# Shaping a nanobody against a bacterial cupin domain

The target is a bacterial cupin domain, possibly one part of a larger protein.

Target sequence: METYRITRIYADAAGDSHFQDLEIPLQDSGPIGFLSTGVTAGQVIFRKVNEGYDYDFHRAPARQYIALMDGEIEIETSLGVVRRFGPGEVLLVEDTRGKGHRSRNLQAAVRQSIFITLPPSD

Starting nanobody: QVKLEESGGGLVQAGGSLRLSCAASGSGVENLDVGWFRQAPGKEREFVADISWSGSKIYYADSVKGRFTIYRDNYKNTVYLQMNSLKPEDTAVYYCNALSSKRYASYWGQGTQVTVSS

Backbone model:
Amino acid sequence: METYRITRIYADAAGDSHFQDLEIPLQDSGPIGFLSTGVTAGQVIFRKVNEGYDYDFHRAPARQYIALMDGEIEIETSLGVVRRFGPGEVLLVEDTRGKGHRSRNLQAAVRQSIFITLPPSD
Amino acid sequence: QVKLEESGGGLVQAGGSLRLSCAASGSGVENLDVGWFRQAPGKEREFVADISWSGSKIYYADSVKGRFTIYRDNYKNTVYLQMNSLKPEDTAVYYCNALSSKRYASYWGQGTQVTVSS
């Protein structure tokens, strides 16, 4: 089965943030290629962030996908697990409460990303 | 834009109590989810408690459960943190953080010092 890999960041019942690797199933759709089921979304937000960006532990304001367009970032969970992400990767960020995560640019350059917000999960 | 004012910090003996307030004003103060974080010198910022805009969802860090109570008064656009049975390890600058998913915005206060002497 064809899949699309993304990384999820979520808060557990104790309020700690975690990474989760997700494999989104894709269906053969003929000449268009392999497609996932659709997802209802809210806002599309285009973002530039200054070089030297380093944001201490914070929560996501909304559930959202983040598509990384350039540069590299480092994200740390509340339990100290660290991962790095680069261009073309997609994150599903859902730690809207609890201890949050911290994030920083790995290069001294302005970095671009696209946010796609999702409805609250409850 | 939202402005947050923290108040209620100060010096207190171990075992004592303080109540912190986070008052929100300005445009966009509706439907704010509010949390408290704290930071002691030389340490990372640490989550304390949060409360949803309706008051229906509340979460506490393990280190403060049973001692701290978060609550809100939506008539005053103010969130309170009642801190009982204070310990020297509770000494920190306390910050409120307000989130608006509708506006996709996050706001931080300037902080209020809490010092607990033994």
């Amino acid at each position: 089965m064809e899949t699309y890999r993304i990384t999820r960041i979520y808060a557990d019942a104790a309020g700690d943030s975690h990474f989760q690797d997700l494999e989104i199933p894709l269906q053969d759709s003929g000449p268009i290629g392999f497609l996932s089921t659709g997802v209802t979304a809210g806002q599309v937000i285009f973002r530039k962030v200054n070089e030297g960006y380093d944001y201490d532990f914070h929560r996501a304001p909304a559930r959202q996908y983040i598509a990384l367009m350039d540069g590299e970032i480092e994200i740390e969970t509340s339990l100290g697990v660290v991962r790095r992400f680069g261009p073309g990767e997609v994150l599903l960020v859902e730690d809207t409460r609890g201890k949050g995560h911290r994030s920083r640019n790995l290069q001294a350059a302005v970095r671009q990303s696209i946010f796609i917000t999702l409805p609250p999960s409850d | 834009q939202v402005k947050l004012e923290e108040s209620g910090g100060g010096l207190v003996q171990a075992g004592g109590s303080l109540r912190l307030s986070c008052a929100a004003s300005g445009s966009g103060v509706e439907n704010l989810d509010v949390g408290w974080f704290r930071q002691a010198p030389g340490k990372e910022r640490e989550f304390v408690a949060d409360i949803s805009w309706s008051g229906s969802k509340i979460y506490y860090a393990d280190s403060v459960k049973g001692r701290f109570t978060i609550y809100r008064d939506n008539y005053k656009n103010t969130v309170y943190l009642q801190m009982n049975s204070l310990k020297p390890e509770d000494t920190a600058v306390y910050y409120c953080n307000a989130l608006s998913s509708k506006r996709y915005a996050s706001y931080w206060g300037q902080g209020t010092q809490v010092t607990v002497s033994s």

The site spans strands and loops. Target strands contribute I45, Q64, F115 and T117, while its loops supply A13, A14, Y55 to A62, T96 to K99, P120 and D122.

Every structure and outcome here comes from computer prediction, not from measurement. Residues are numbered sequentially along each chain, not by an antibody scheme. All swaps are in the binder, and each step is made on and compared with the running best, initially the starting nanobody.

## Step 1

Problem: Binder G35 grazes target R59, and D50 forms a salt bridge with it. Y59 hydrogen-bonds to the backbone of target A14 and G15, while Y104 rests on a patch of target I45, P61, A62, Q64, F115 and T117. Is this binder improved by G35D, D50Q, Y59S and Y104V?

Solution: It appears not; predicted binding worsens sharply, and no reliable pose emerges. Losing a salt bridge and aromatic packing together may be responsible.

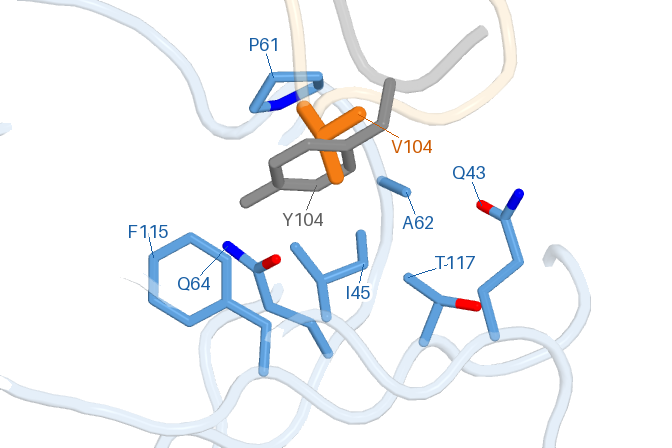
Y104V overlaid on the earlier pose, with the old side chain grey, the new one orange, and target residues including I45, Q64 and F115 blue. Only one of the repeated predictions is pictured each time, with dashes for its possible hydrogen bonds; a bond that most other predictions lack is treated as absent in the text.

## Step 2

Problem: Binder Y59 lies against target A14 and G15, hydrogen-bonding to their backbone. Would you expect Y59I to destabilise the complex?

Solution: No, the complex is predicted to be greatly stabilised. I59 gives up those bonds and packs against target G15 and R97. R97 also gains a salt bridge with binder D50 and a hydrogen bond with the backbone of binder K57. The smaller side chain may let this arginine settle in. Y59I is carried forward.

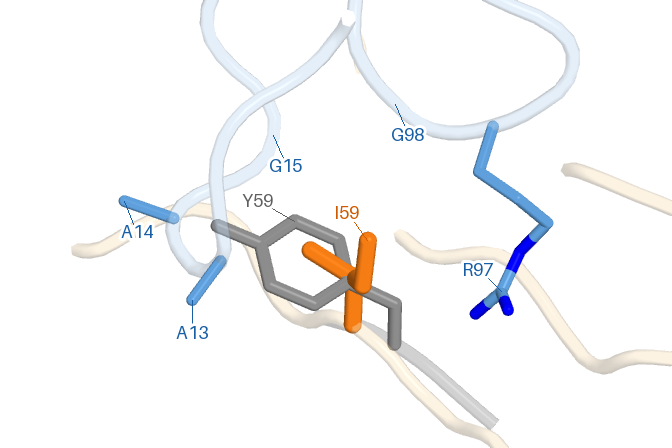
Y59I beside target A14, G15 and R97.

## Step 3

Problem: Binder D50 now pairs with target R59 and R97 and hydrogen-bonds to the backbone of target G98. What happens to binding if we go with D50V?

Solution: Predicted binding gets much weaker, with no dependable pose. The likely reason is that valine can neither balance the arginines' charge nor supply the hydrogen bond.

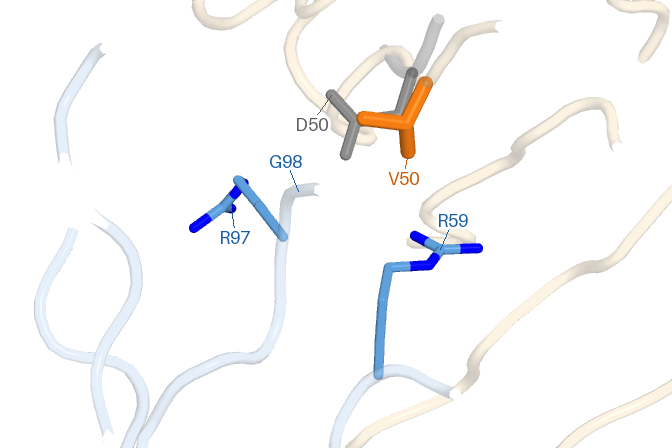
D50V with target R59, R97 and G98.

## Step 4

Problem: Binder V34 and G35 brush target R59, D50 bridges both target arginines, and A105 skims target P61. Is this binder improved by V34A, G35L, D50G and A105P?

Solution: It appears not; modelled binding is far worse, and the binder's placement is uncertain. Removing the carboxylate is a plausible cause, although the other swaps may contribute.

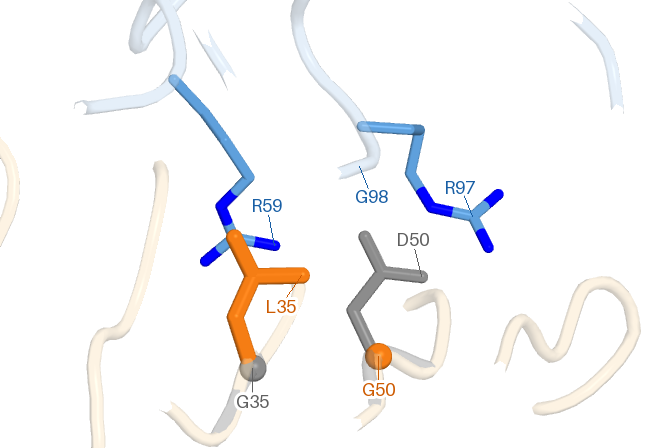
D50G and G35L overlaid on the earlier pose, near target R59, R97 and G98.

## Step 5

Problem: Binder S52 grazes target R97, the K57 backbone bonds to it, and I59 packs against it and target G15. Y104 covers the patch around target F115. Would you expect S52Y, K57A, I59Q and Y104D to destabilise the complex?

Solution: Yes, severe destabilisation is predicted, without a convincing pose. One possible cost is placing charged aspartate against a mostly nonpolar patch.

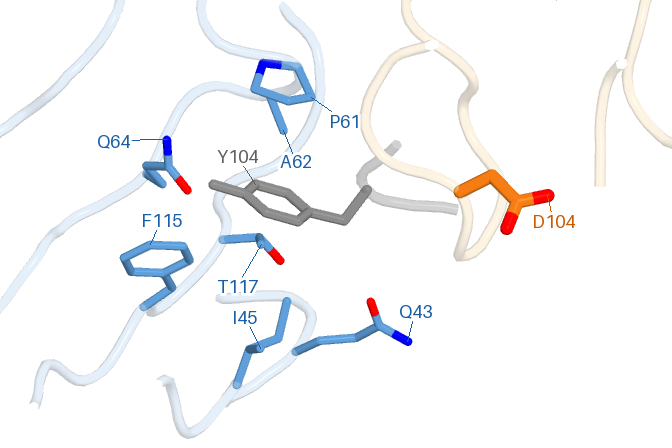
Y104D overlaid on the earlier pose, near target I45, P61 and F115.

## Step 6

Problem: Binder S54 has no lasting target contact. L99 leans on target R59 and P61, Y104 covers the F115 patch, and A105 skims P61. What happens to binding with S54N, L99F, Y104L and A105L?

Solution: It is predicted to weaken greatly, and no trustworthy pose is found. Reshaping several nearby CDR3 side chains may spoil the fit, even though they are all hydrophobic.

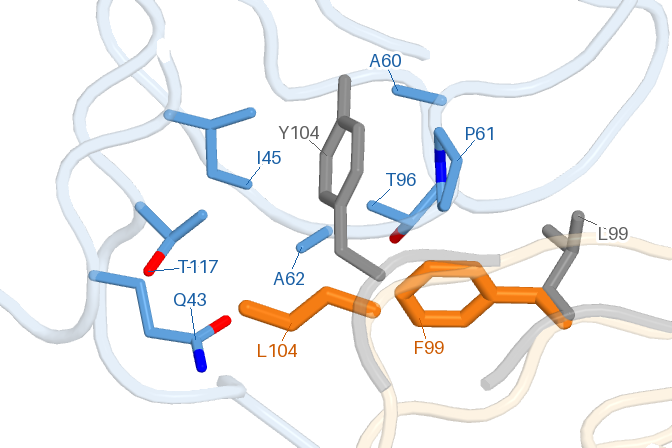
Y104L and L99F overlaid on the earlier pose, near target I45, P61 and T96.

## Step 7

Problem: Binder D50 engages target R59, R97 and G98. Is this binder improved by D50T?

Solution: It appears not; computed binding worsens steeply, leaving the pose unresolved. Threonine can hydrogen-bond yet fares like valine, suggesting that aspartate's charge or shape matters.

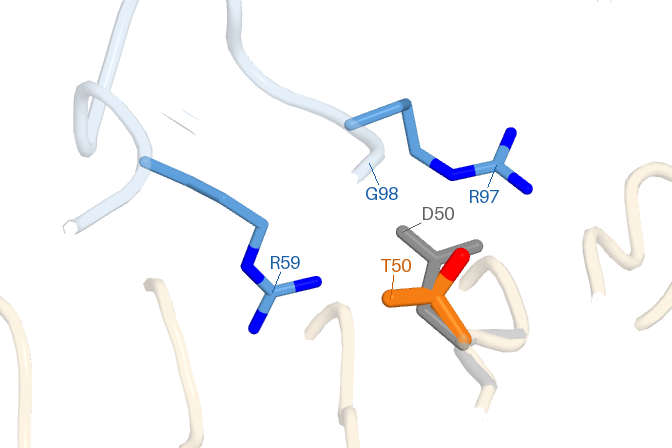
D50T overlaid on the earlier pose, with target R59, R97 and G98.

## Step 8

Problem: Binder G35 brushes target R59, I59 meets target G15 and R97, L99 meets target R59 and P61, and Y104 covers the F115 patch. Would you expect G35E, I59K, L99S and Y104F to destabilise the complex?

Solution: Yes, the complex is predicted to be far less stable, with no reliable pose. Lysine may repel target R97 and serine may sacrifice packing, but no swap is isolated.

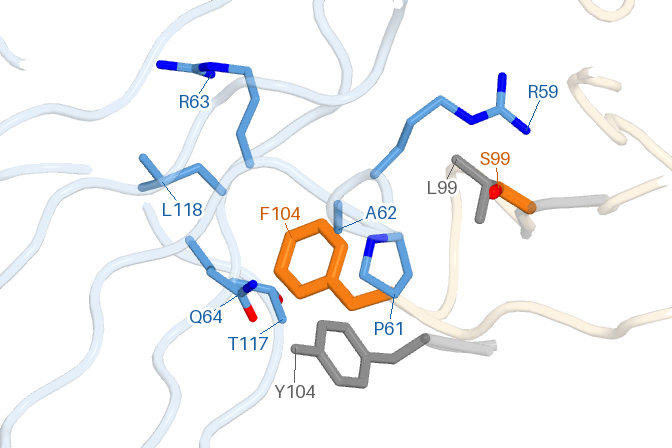
Y104F and L99S overlaid on the earlier pose, near target R59, P61 and Q64.

## Step 9

Problem: Binder S101 sits against target A62. What happens to binding if we go with S101I?

Solution: Predicted binding gets weaker. I101 keeps the contact with A62 and also reaches target P120, so the contacts do not explain the decline.

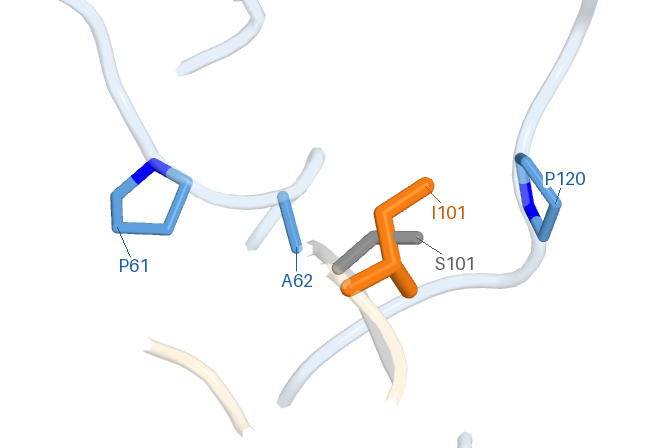
S101I beside target P61, A62 and P120.

## Step 10

Problem: Binder G28 makes no regular target contact, S52 grazes target R97, and I59 meets target G15 and R97. Y104 covers the F115 patch, hydrogen-bonding to target Q64. Is this binder improved by G28Y, S52T, I59Y and Y104N?

Solution: It appears not; predicted binding worsens. N104 keeps a bond to Q64 but packs only against target I45. Y59 touches target A13, G15 and R97, and binder S106 gains a bond to target Y55. Reduced patch coverage and the reversal of Y59I could both contribute.

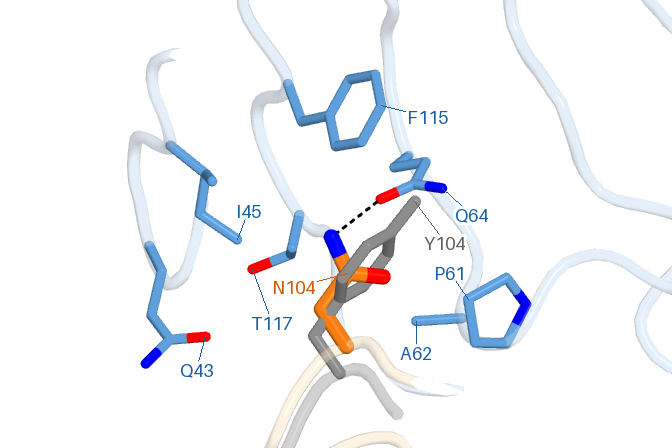
Y104N with target I45, Q64 and F115.

## Step 11

Problem: Binder Y104 lays its ring on the target's F115 patch. Would you expect Y104R to destabilise the complex?

Solution: Yes, a large loss of stability is predicted, and the pose becomes uncertain. Flexible, charged arginine is probably a poor substitute for a ring on this largely nonpolar surface.

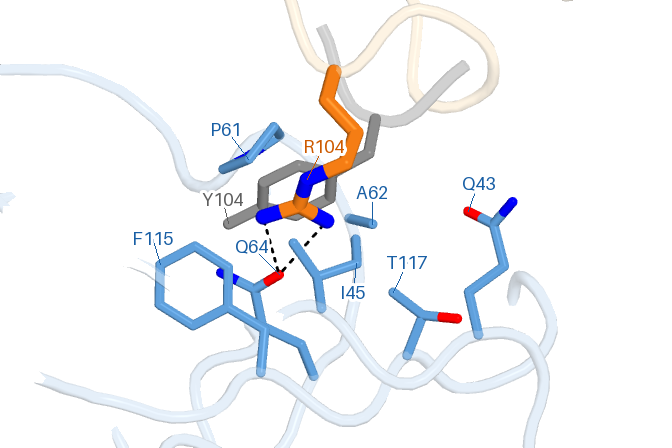
Y104R with target I45, P61, Q64 and F115.

## Step 12

Problem: Binder D33 grazes target R59, N97 hydrogen-bonds to it through backbone and side chain, and L99 packs against it and target P61. S56 has no persistent partner. What happens to binding with D33E, S56T, N97T and L99Y?

Solution: Modelled binding gets much weaker, with no credible pose. Disturbing the residues around target R59 is a likely cause.

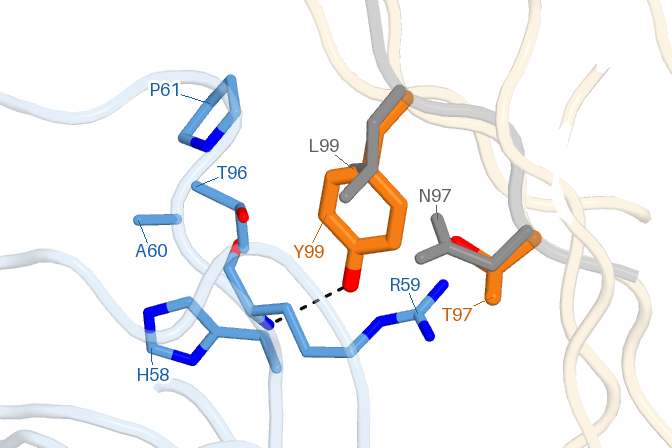
L99Y and N97T near target R59, P61 and T96.

## Step 13

Problem: Binder L99 rests on target R59 and P61. Is this binder improved by L99Y alone?

Solution: It appears not; predicted binding is far worse. Y99 retains both contacts and adds packing and a hydrogen bond at target T96, but binder N97 loses its backbone bond to R59. The bulkier ring may distort the fit around that arginine.

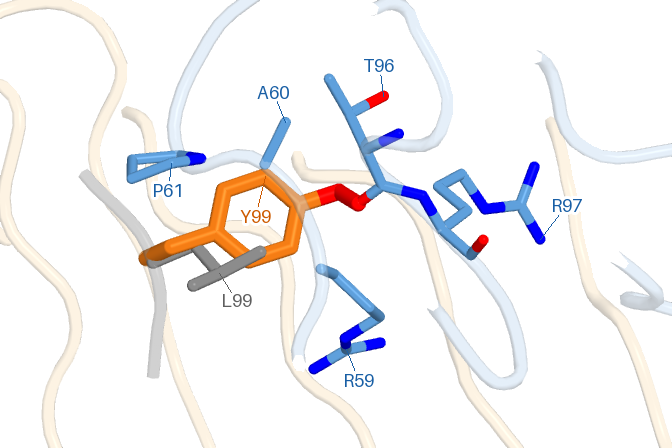
L99Y beside target R59, P61 and T96.

## Step 14

Problem: Binder D33 only brushes target R59. Would you expect D33N to destabilise the complex?

Solution: No, the modelled complex is stabilised. N33 lightly touches target T96, while target D122 gains packing from binder S52 and hydrogen bonds from S54 and S56. Binder R45 loses its bond to target F57, and binder N97 its backbone bond to R59. Removing a negative charge may help acidic D122 approach CDR2. D33N joins Y59I in the running best.

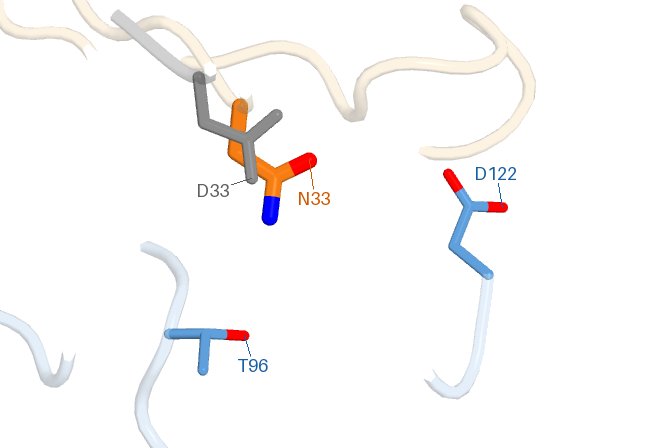
D33N with target T96 and D122.

## Step 15

Problem: Binder S52 and W53 both pack against and hydrogen-bond to target D122. G35 and A105 skim target R59 and P61, respectively. What happens to binding with G35N, S52R, W53Y and A105I?

Solution: Predicted binding falls sharply, and no pose is dependable. Although arginine could complement D122, larger side chains at 35, 52 and 105 may crowd the interface.

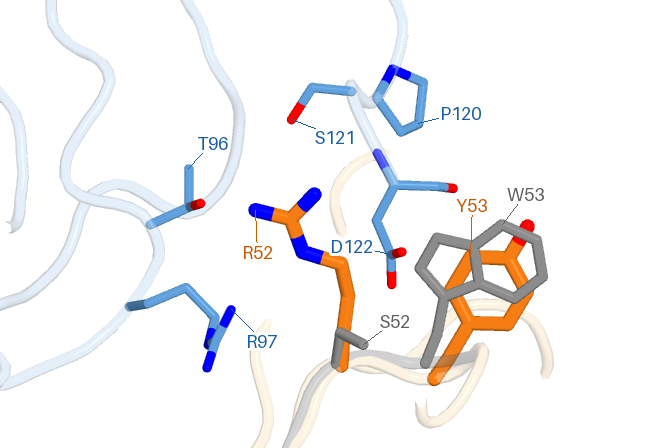
S52R and W53Y overlaid on the earlier pose, near target R97 and D122.

## Step 16

Problem: Binder G55, in CDR2, has no consistent target contact. Is this binder improved by G55K?

Solution: It appears not; computed binding worsens. K55 finds no steady partner either. Binder R45 and N97 recover their lost bonds, but S52 loses its bond and packing with target D122, and W53 its packing there. Glycine may permit a turn that positions these neighbours.

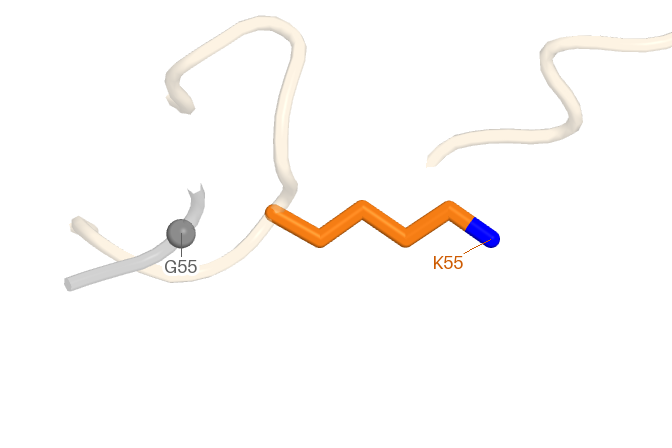
G55K, with no target residue near enough to draw.

## Step 17

Problem: Binder W53 contacts target D122, S101 meets target A62, and Y104 covers the F115 patch, bonding to target Q64. S106 has no lasting contact. Would you expect W53R, S101A, Y104F and S106D to destabilise the complex?

Solution: No, stabilisation is predicted. F104 keeps the patch covered without the Q64 bond, and D106 packs against and hydrogen-bonds to target Y55. The R53 backbone bonds to D122, and A101 touches the target only lightly. Binder N33 gains bonds to target R59 and T96, and binder R45 regains its bond to target F57. The added polar contacts may explain the gain, but no single swap can claim it. All four enter the running best.

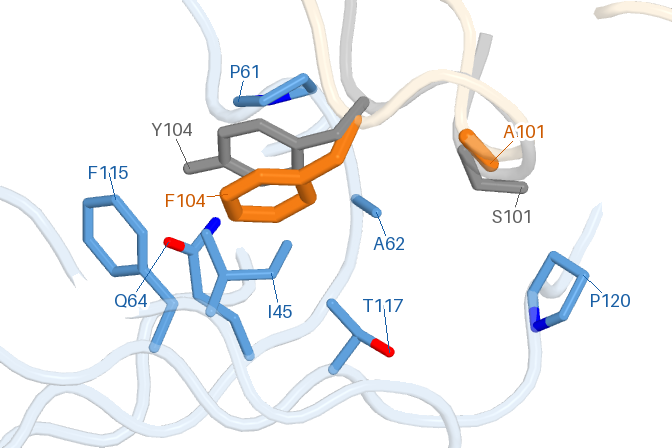
Y104F and S101A with target A62, Q64, F115 and P120.

## Step 18

Problem: Binder G28, in CDR1, lacks a regular target partner. What happens to binding if we go with G28A?

Solution: Nothing really; predicted binding is roughly unchanged, probably because A28 also stays out of the interface. The swap is not kept.

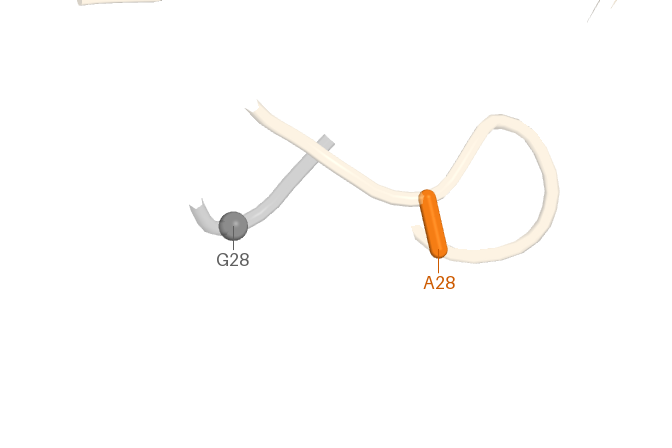
G28A, with the old binder overlaid on the new pose and no target residue near enough to draw.

## Step 19

Problem: Binder N31, also in CDR1, makes no sustained target contact. Is this binder improved by N31D?

Solution: It appears not; predicted binding hardly changes. D31 finds no partner, so its charge presumably matters little. The running best stands.

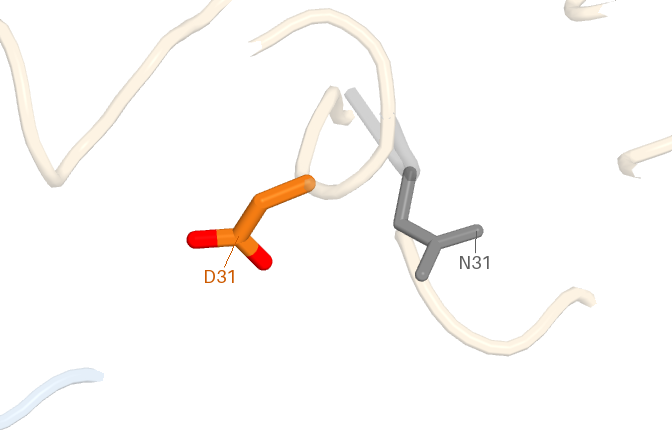
N31D, with no target residue close enough to show.

## What this target wants

The overall best comes from step 17 and carries D33N, W53R, Y59I, S101A, Y104F and S106D. It is predicted to bind far better than the start, with a confidently modelled interface.

Final nanobody: QVKLEESGGGLVQAGGSLRLSCAASGSGVENLNVGWFRQAPGKEREFVADISRSGSKIIYADSVKGRFTIYRDNYKNTVYLQMNSLKPEDTAVYYCNALSAKRFADYWGQGTQVTVSS

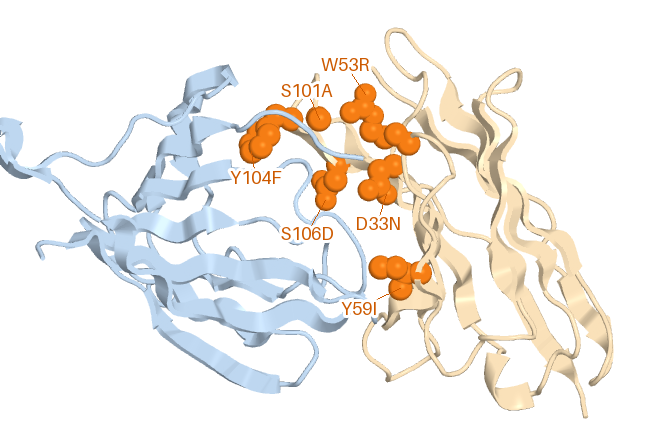
The final complex, with the target pale blue, the binder pale orange, and side chains that differ from the start as orange spheres.

The predictions favour aspartate at binder position 50, pairing with target R59 and R97, and compact, hydrophobic isoleucine at 59, against target G15 and R97. Binder N33 and N97 offer hydrogen bonds to target R59, while F37 and L99 pack against it.

The target's F115 patch is best served by an aromatic ring at 104, apparently with no need for a hydroxyl. Small polar serines at 52, 54 and 56 hold target D122, and binder D106 and W108 bond to target Y55. Framework residues R45 and F47 extend the interface to target F57, G98 and K99.

The predictions argue against valine or threonine at 50, arginine at 104, tyrosine at 99, isoleucine at 101 and lysine in place of G55. They favour preserving the fit around the target's arginines over adding bulk, even when that bulk makes extra contacts.